# Designing a nanobody against ribosomal protein bS20

The target is bacterial small ribosomal subunit protein bS20.

Target sequence: MDRHAQQFKRERQDKKRRERNIAAMSKLRSAVKNVLASSKQDEAEKLYKDAVSIIDKAAGKGLIKKNTAARRKSRITRHLNSLA

Starting nanobody, numbered sequentially along the chain: QVQLVESGGGSVQAGGSLRLSCAASGSTSRLRVMGWFRQAPGKEREGVAALLTGAGTTYYANSVKGRFTVSLDNAKNTVYLQMNSLKPEDTALYYCAAVVRVVLDGYLEGNYQYWGQGTQVTVSA

Predicted complex (target, then binder):
Amino acid sequence: MDRHAQQFKRERQDKKRRERNIAAMSKLRSAVKNVLASSKQDEAEKLYKDAVSIIDKAAGKGLIKKNTAARRKSRITRHLNSLA
Amino acid sequence: QVQLVESGGGSVQAGGSLRLSCAASGSTSRLRVMGWFRQAPGKEREGVAALLTGAGTTYYANSVKGRFTVSLDNAKNTVYLQMNSLKPEDTALYYCAAVVRVVLDGYLEGNYQYWGQGTQVTVSA
């Protein structure tokens, strides 16, 4: 087996993984931003559920640490409570 | 100053359905989350479902997803738990709970301020 072909394949897979992680972090930041930008309680609740799901999935994959996930969820939870 | 009263419990054969009701009275306008919990004999009480009162956004424990539906009737201040495809492991005392703030984990009983007395659900094989 060609060592250079194996190394090249590994480098392609690493690049794809980094690109997926970048997209996942962008999605997470957008979900949090959308909650924080919302001012209507009904809209905010739906955005909140989506954001919590995205944050939890990211933490489960190791994309963010558990403490980071907790801080993000706490911030959007406080936002929902401020709309009451 | 909020009172919760559950009803609709009973005995049913596996595969059957039951609908639980939780009527809320008192200072109910400030309630932000209503949830259902259950406690089987010899086990700790666990969260089953939760609902945000603004838009009626719902959350379910994995063990009941697709079988249970939580809903809210704002006019009657009543939350429902429709339980379909019941299994013997669903046998438990079911509690309604409520709190005046959105909580990070709607399945943690310590986050809830108000509790009903519970209604028994028994599912036979």

All structures and binding effects here come from computation rather than measurement.

## Trial 1: L52->T + G54->D

In the binder's CDR2 loop, L52 rests against target E45, and the backbone of G54 hydrogen-bonds to the same glutamate. Once L52->T + G54->D is introduced, the predicted interaction weakens. The variant has no reliable pose. Threonine offers less nonpolar surface and aspartate may repel E45, but their effects cannot be separated. The starting design remains the current lead.

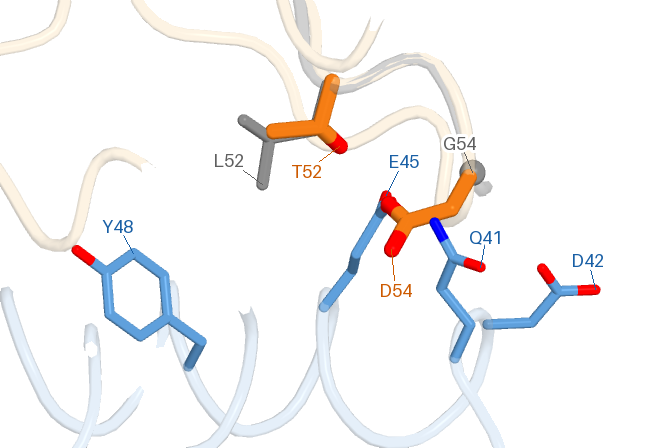
L52->T + G54->D, overlaid on the earlier pose near Q41, D42, E45 and Y48, with old side chains gray, new ones orange and target residues blue. In every panel, a dashed line is a polar contact in that particular model; some don't hold up in repeat predictions, and the text doesn't count them.

## Trial 2: A55->G

Binder A55 nestles among target D42, E45 and K46, and its backbone hydrogen-bonds to E45. All told, the A55->G variant is predicted to bind more weakly. Its placement is uncertain. Removing the methyl group probably costs close contact and loosens the loop, and alanine stays.

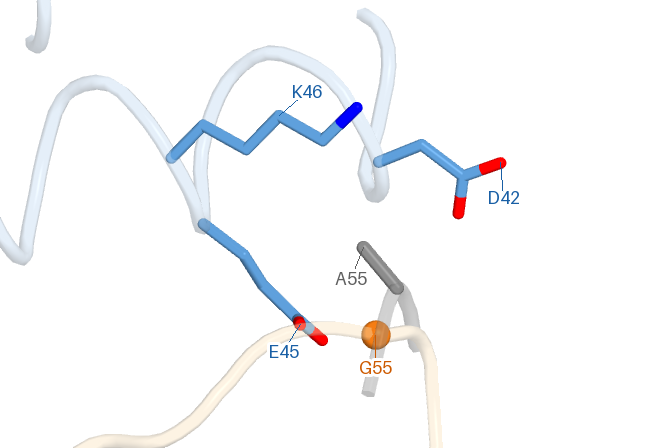
A55->G, overlaid on the earlier pose beside target D42, E45 and K46.

## Trial 3: L52->K

This trial changes only binder L52, which leans on target E45. The L52->K variant is expected to leave the binder less able to bind. No dependable pose emerges. Although lysine could in principle pair with glutamate, leucine's shape may matter more here than an opposite charge. The current lead is unchanged.

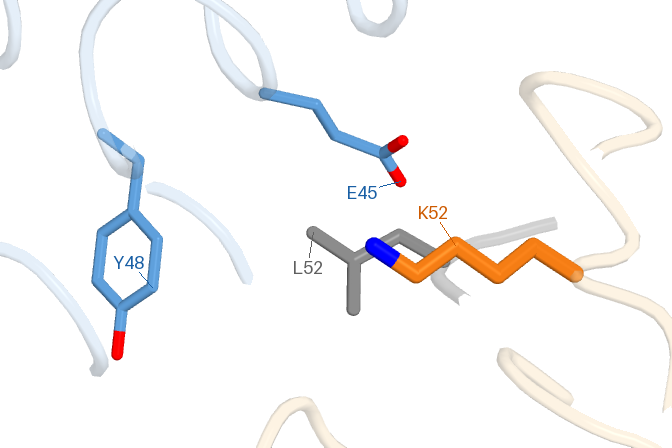
L52->K with target E45 and Y48.

## Trial 4: Y59->Q + R101->T

Binder Y59, in CDR2, lies against target K49, while R101, in CDR3, only grazes target N81. With Y59->Q + R101->T in place, the modelled interaction weakens. The variant finds no clear position. Losing an aromatic surface for the lysine's hydrocarbon chain is a plausible cause, though R101->T may contribute. Neither substitution is kept.

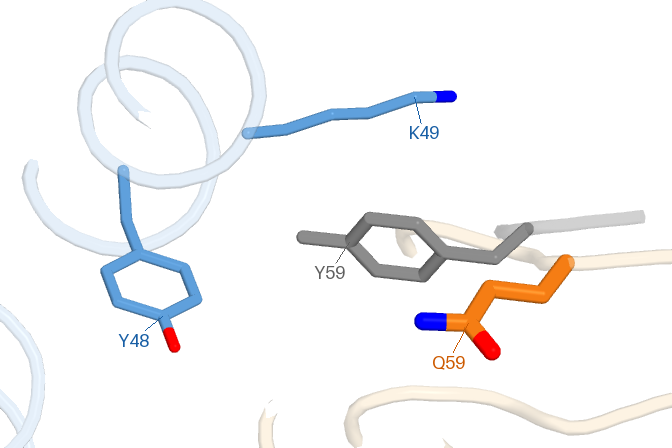
Y59->Q with target Y48 and K49.

## Trial 5: R32->K

Binder R32, in CDR1, brushes target Q41, L80, N81 and A84. Overall, the R32->K variant is predicted to bind about as well as the current lead. The lysine hydrogen-bonds to the backbone of target L83. A long, positively charged side chain of either kind seems to serve, and with no clear gain, arginine stays.

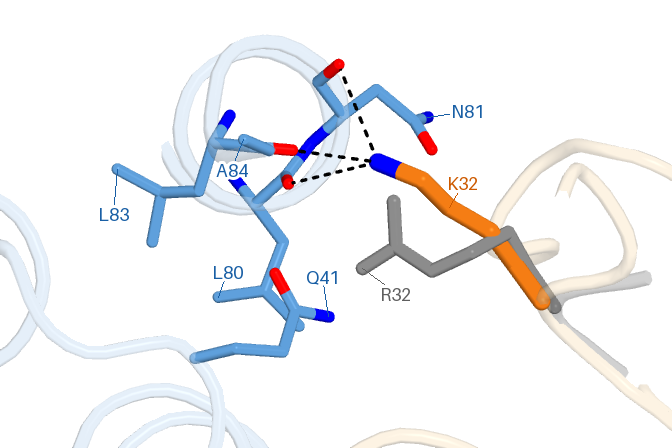
R32->K with target Q41, L80, N81, L83 and A84.

## Trial 6: A55->H

Histidine replaces the binder alanine that sits against target D42, E45 and K46. The A55->H variant is expected to be less able to bind. Its pose is unresolved. The ring may crowd the target helix and disturb the backbone hydrogen bond to E45. Taken with trial 2, this suggests a site for a small side chain, and alanine is retained.

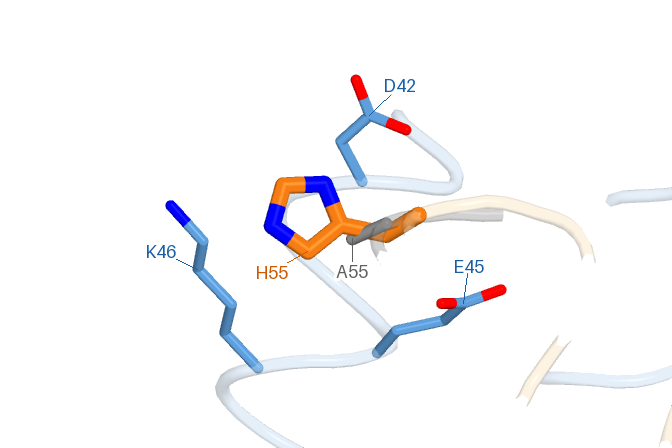
A55->H with target D42, E45 and K46.

## Trial 7: T57->V

Binder T57, in CDR2, hydrogen-bonds to target E45 and touches K49. Once T57->V is introduced, the predicted interaction strengthens greatly. Valine gives up the hydrogen bond but fits against E45, K46 and K49.

The two residues have nearly the same shape, with a methyl replacing a hydroxyl. Glutamate and lysine carry hydrocarbon stems beneath their charged tips, and covering those stems is probably worth more here than a hydrogen bond that competes with water. This variant becomes the current lead.

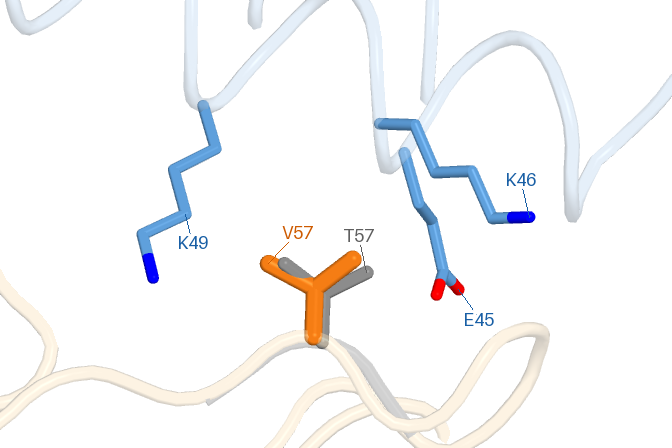
T57->V with target E45, K46 and K49.

## Trial 8: L52->I

Binder L52, in contact with target E45, is exchanged for its isomer. All told, the L52->I variant is predicted to bind far more weakly than the current lead. It cannot be placed reliably. Isoleucine is similarly hydrophobic but branches closer to the backbone, so the site appears to read precise shape, consistent with the threonine and lysine results. Leucine stays.

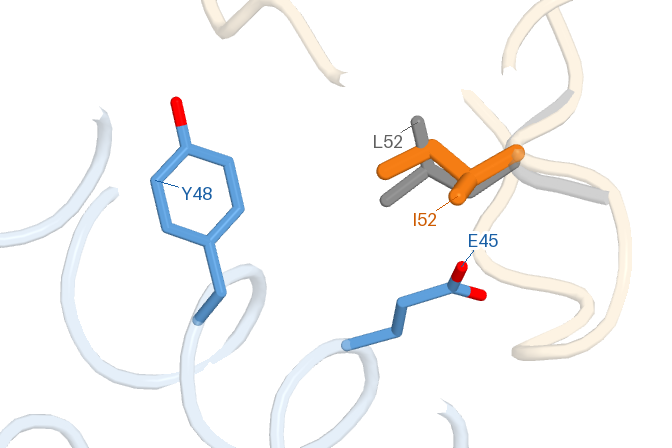
L52->I, overlaid on the earlier pose beside target E45 and Y48.

## Trial 9: R32->F + L104->V

In the current lead, binder R32 rests on target Q41 and hydrogen-bonds to the backbone of L80, while L104, in CDR3, meets target K73. The R32->F + L104->V variant is expected to leave the binder much less able to bind. No convincing pose results. Phenylalanine cannot donate that hydrogen bond, and valine may fall short of K73. Either could be responsible, and both are dropped.

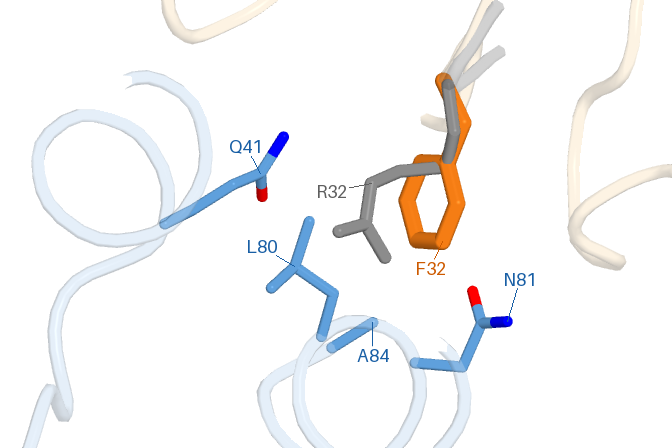
R32->F, overlaid on the earlier pose near target Q41, L80, N81 and A84.

## Trial 10: R32->Y

Here binder R32, with its contacts to target Q41 and the L80 backbone, changes alone. With R32->Y introduced, the computed interaction weakens sharply. The binding arrangement is uncertain. Tyrosine can donate a hydrogen bond, but it lacks the charge and flexibility that arginine and lysine share, which may be what this position needs. Arginine is kept.

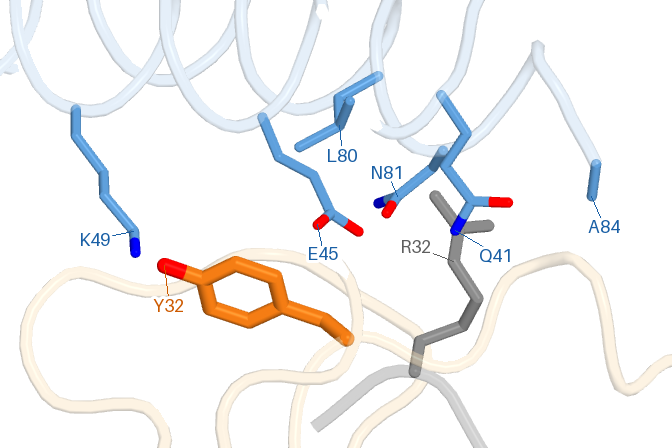
R32->Y with target Q41, E45, K49, L80, N81 and A84.

## Trial 11: T53->R

Binder T53, in CDR2, makes only glancing contact with target Q41 and E45. On balance, the T53->R variant is predicted to bind much more weakly. It has no trustworthy pose. Such light contacts do not explain the loss, although a bulky arginine might distort the loop around E45. The current lead stands.

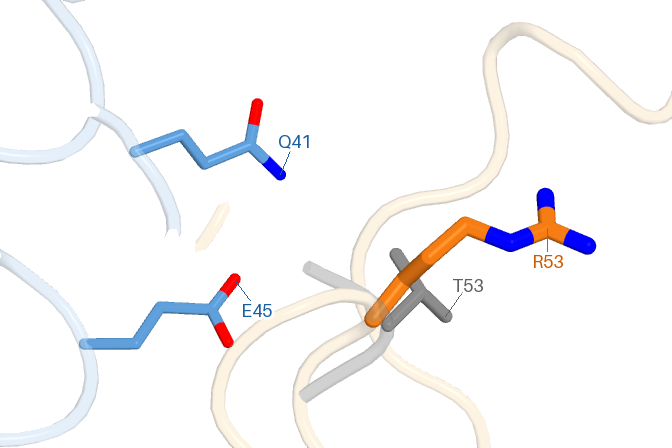
T53->R, overlaid on the earlier pose beside target Q41 and E45.

## Trial 12: V57->N + V102->F

Binder V57 covers target E45, K46 and K49. In CDR3, V102 sits against target Y48 and L80, and its backbone hydrogen-bonds to N81. The V57->N + V102->F variant is expected to be far less able to bind. Its position is unsettled. Asparagine restores polarity at 57, and phenylalanine may overfill the space at 102, but the trial isolates neither. Both valines remain.

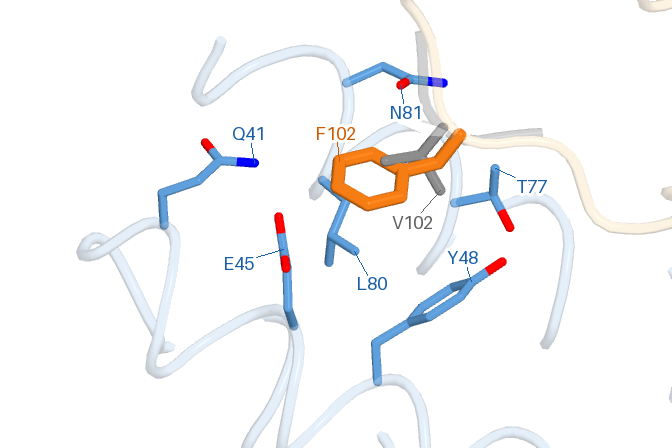
V102->F with target Q41, E45, Y48, T77, L80 and N81.

## Trial 13: R32->V + T58->E

Binder R32 reaches target Q41 and the L80 backbone, while T58, in CDR2, hydrogen-bonds through its own backbone to target K49. Once R32->V + T58->E is introduced, the predicted interaction weakens greatly. No well-defined pose appears. Valine lacks arginine's reach and charge, while glutamate could in principle keep the backbone bond but might shift the loop. Their shares of the loss are unknown, and neither is adopted.

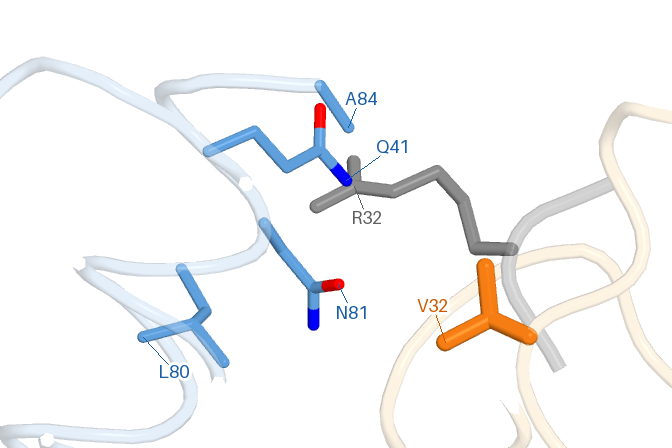
R32->V with target Q41, L80, N81 and A84.

## Trial 14: V57->Y

Tyrosine replaces the binder valine lying across target E45, K46 and K49. All told, the V57->Y variant is predicted to bind far more weakly. Its placement is doubtful. The ring offers more nonpolar surface but is probably too large to sit so close to the helix. Valine stays.

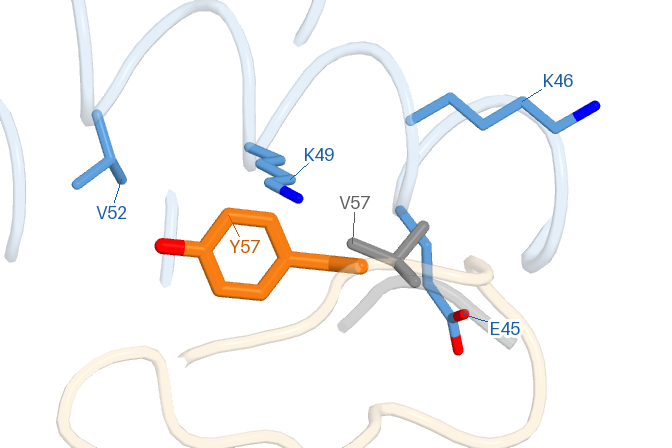
V57->Y, overlaid on the earlier pose near target E45, K46, K49 and V52.

## Trial 15: V57->R

Binder V57, against the same target E45, K46 and K49, now becomes arginine. The V57->R variant is expected to leave the binder much less able to bind. It yields no credible pose. Any attraction to E45 may be outweighed by bulk and by repulsion from the lysines. The variants at 57 all fit a preference for a compact, nonpolar group, and the current lead keeps valine.

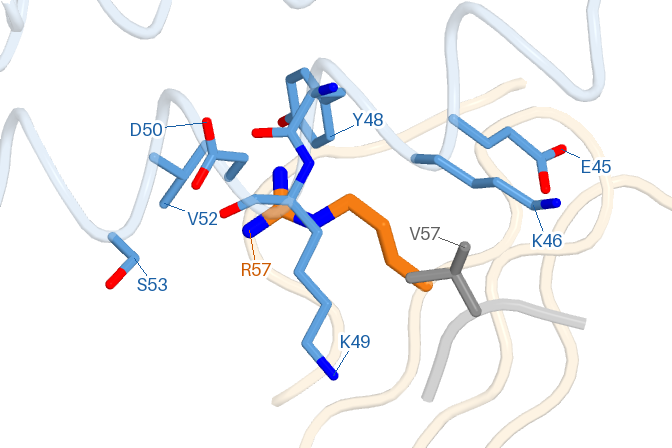
V57->R, overlaid on the earlier pose near target residues including E45, K46, K49 and D50.

## Trial 16: Y107->F

Binder Y107, in CDR3, has no persistent contact with the target. With Y107->F in place, the predicted interaction strengthens. Phenylalanine makes no lasting contact either, so the contacts do not explain the gain. Removing the hydroxyl might help CDR3 settle into a suitable shape. This variant becomes the current lead.

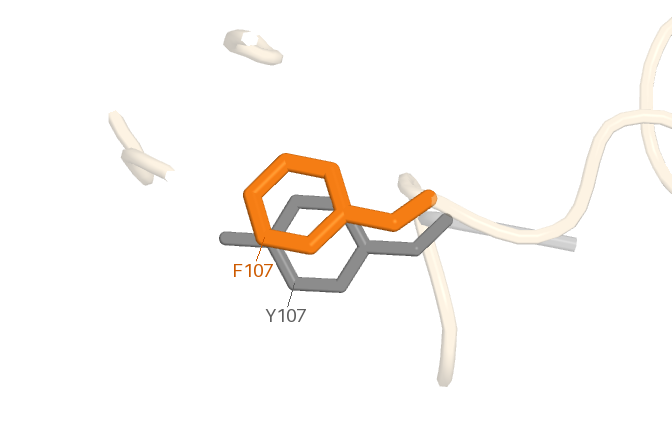
Y107->F, with no target residue close enough to be drawn.

## Trial 17: A55->S + G106->V

In the current lead, binder A55 touches target D42 and K46 and hydrogen-bonds through its backbone to E45. G106, in CDR3, has no consistent target contact. Overall, the A55->S + G106->V variant is predicted to bind more strongly.

Serine preserves alanine's contacts, lies against E45 and adds a side-chain hydrogen bond to it, while binder V57 loses its contact with E45. Serine seems small enough to fit where histidine may not, while supplying the side chain that glycine lacks. V106 still has no regular contact with the target but might stiffen CDR3. The gain belongs to the pair, and both substitutions are carried forward.

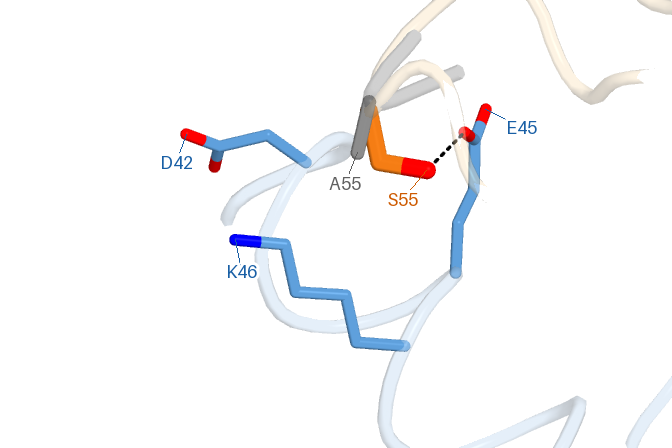
A55->S with target D42, E45 and K46.

## The resulting design

The best design carries A55->S + T57->V + G106->V + Y107->F. It is predicted to bind far more strongly than the starting nanobody, and its interface is modelled with confidence.

Final sequence: QVQLVESGGGSVQAGGSLRLSCAASGSTSRLRVMGWFRQAPGKEREGVAALLTGSGVTYYANSVKGRFTVSLDNAKNTVYLQMNSLKPEDTALYYCAAVVRVVLDVFLEGNYQYWGQGTQVTVSA

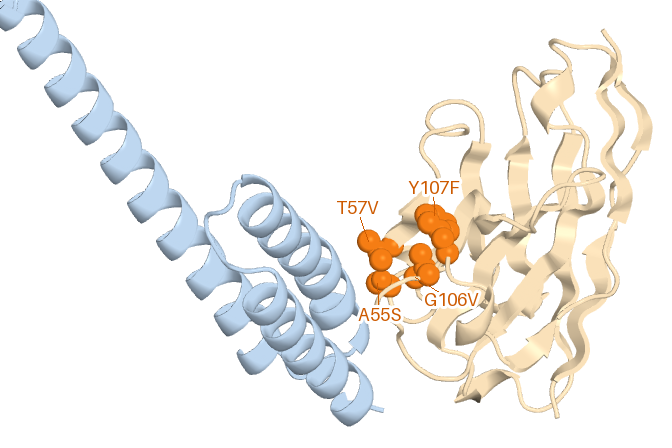
The whole final complex, with the target pale blue, the binder pale orange and side chains that differ from the start shown as orange spheres.

## What this target wants from a binder

The predictions favor a close fit of CDR2 against the target helix bearing D42, E45, K46 and K49. Target E45 is the hub: in the final model it touches binder L52, accepts hydrogen bonds from G54 and S55, and forms a salt bridge with R32. Target K49 meets binder V57 and Y59 and hydrogen-bonds to the backbone of T58.

On the binder, the favored choices are leucine at 52, threonine at 53, a small side chain such as serine or alanine at 55, and compact, nonpolar valine at 57. Position 32 appears to want a long, positive side chain. G54, T58 and Y59 are reasonable to preserve, though each changes only alongside another residue.

CDR3 supplies a second patch, with binder V102 against target Y48 and L80 and backbone-bonded to N81, and L104 against target V52 and K73. Moderate aliphatic side chains seem suited here, again on evidence from paired substitutions. Phenylalanine at 107 is favored without lasting target contact, as is valine at 106 when combined with S55.

The predictions argue against bulk at 53, 55 or 57, glycine at 55, tyrosine at 32, and even a near match for leucine at 52. They also discourage adding charge simply because an opposite charge lies nearby: on this highly charged helix, shape and contact with side-chain stems appear to count for more.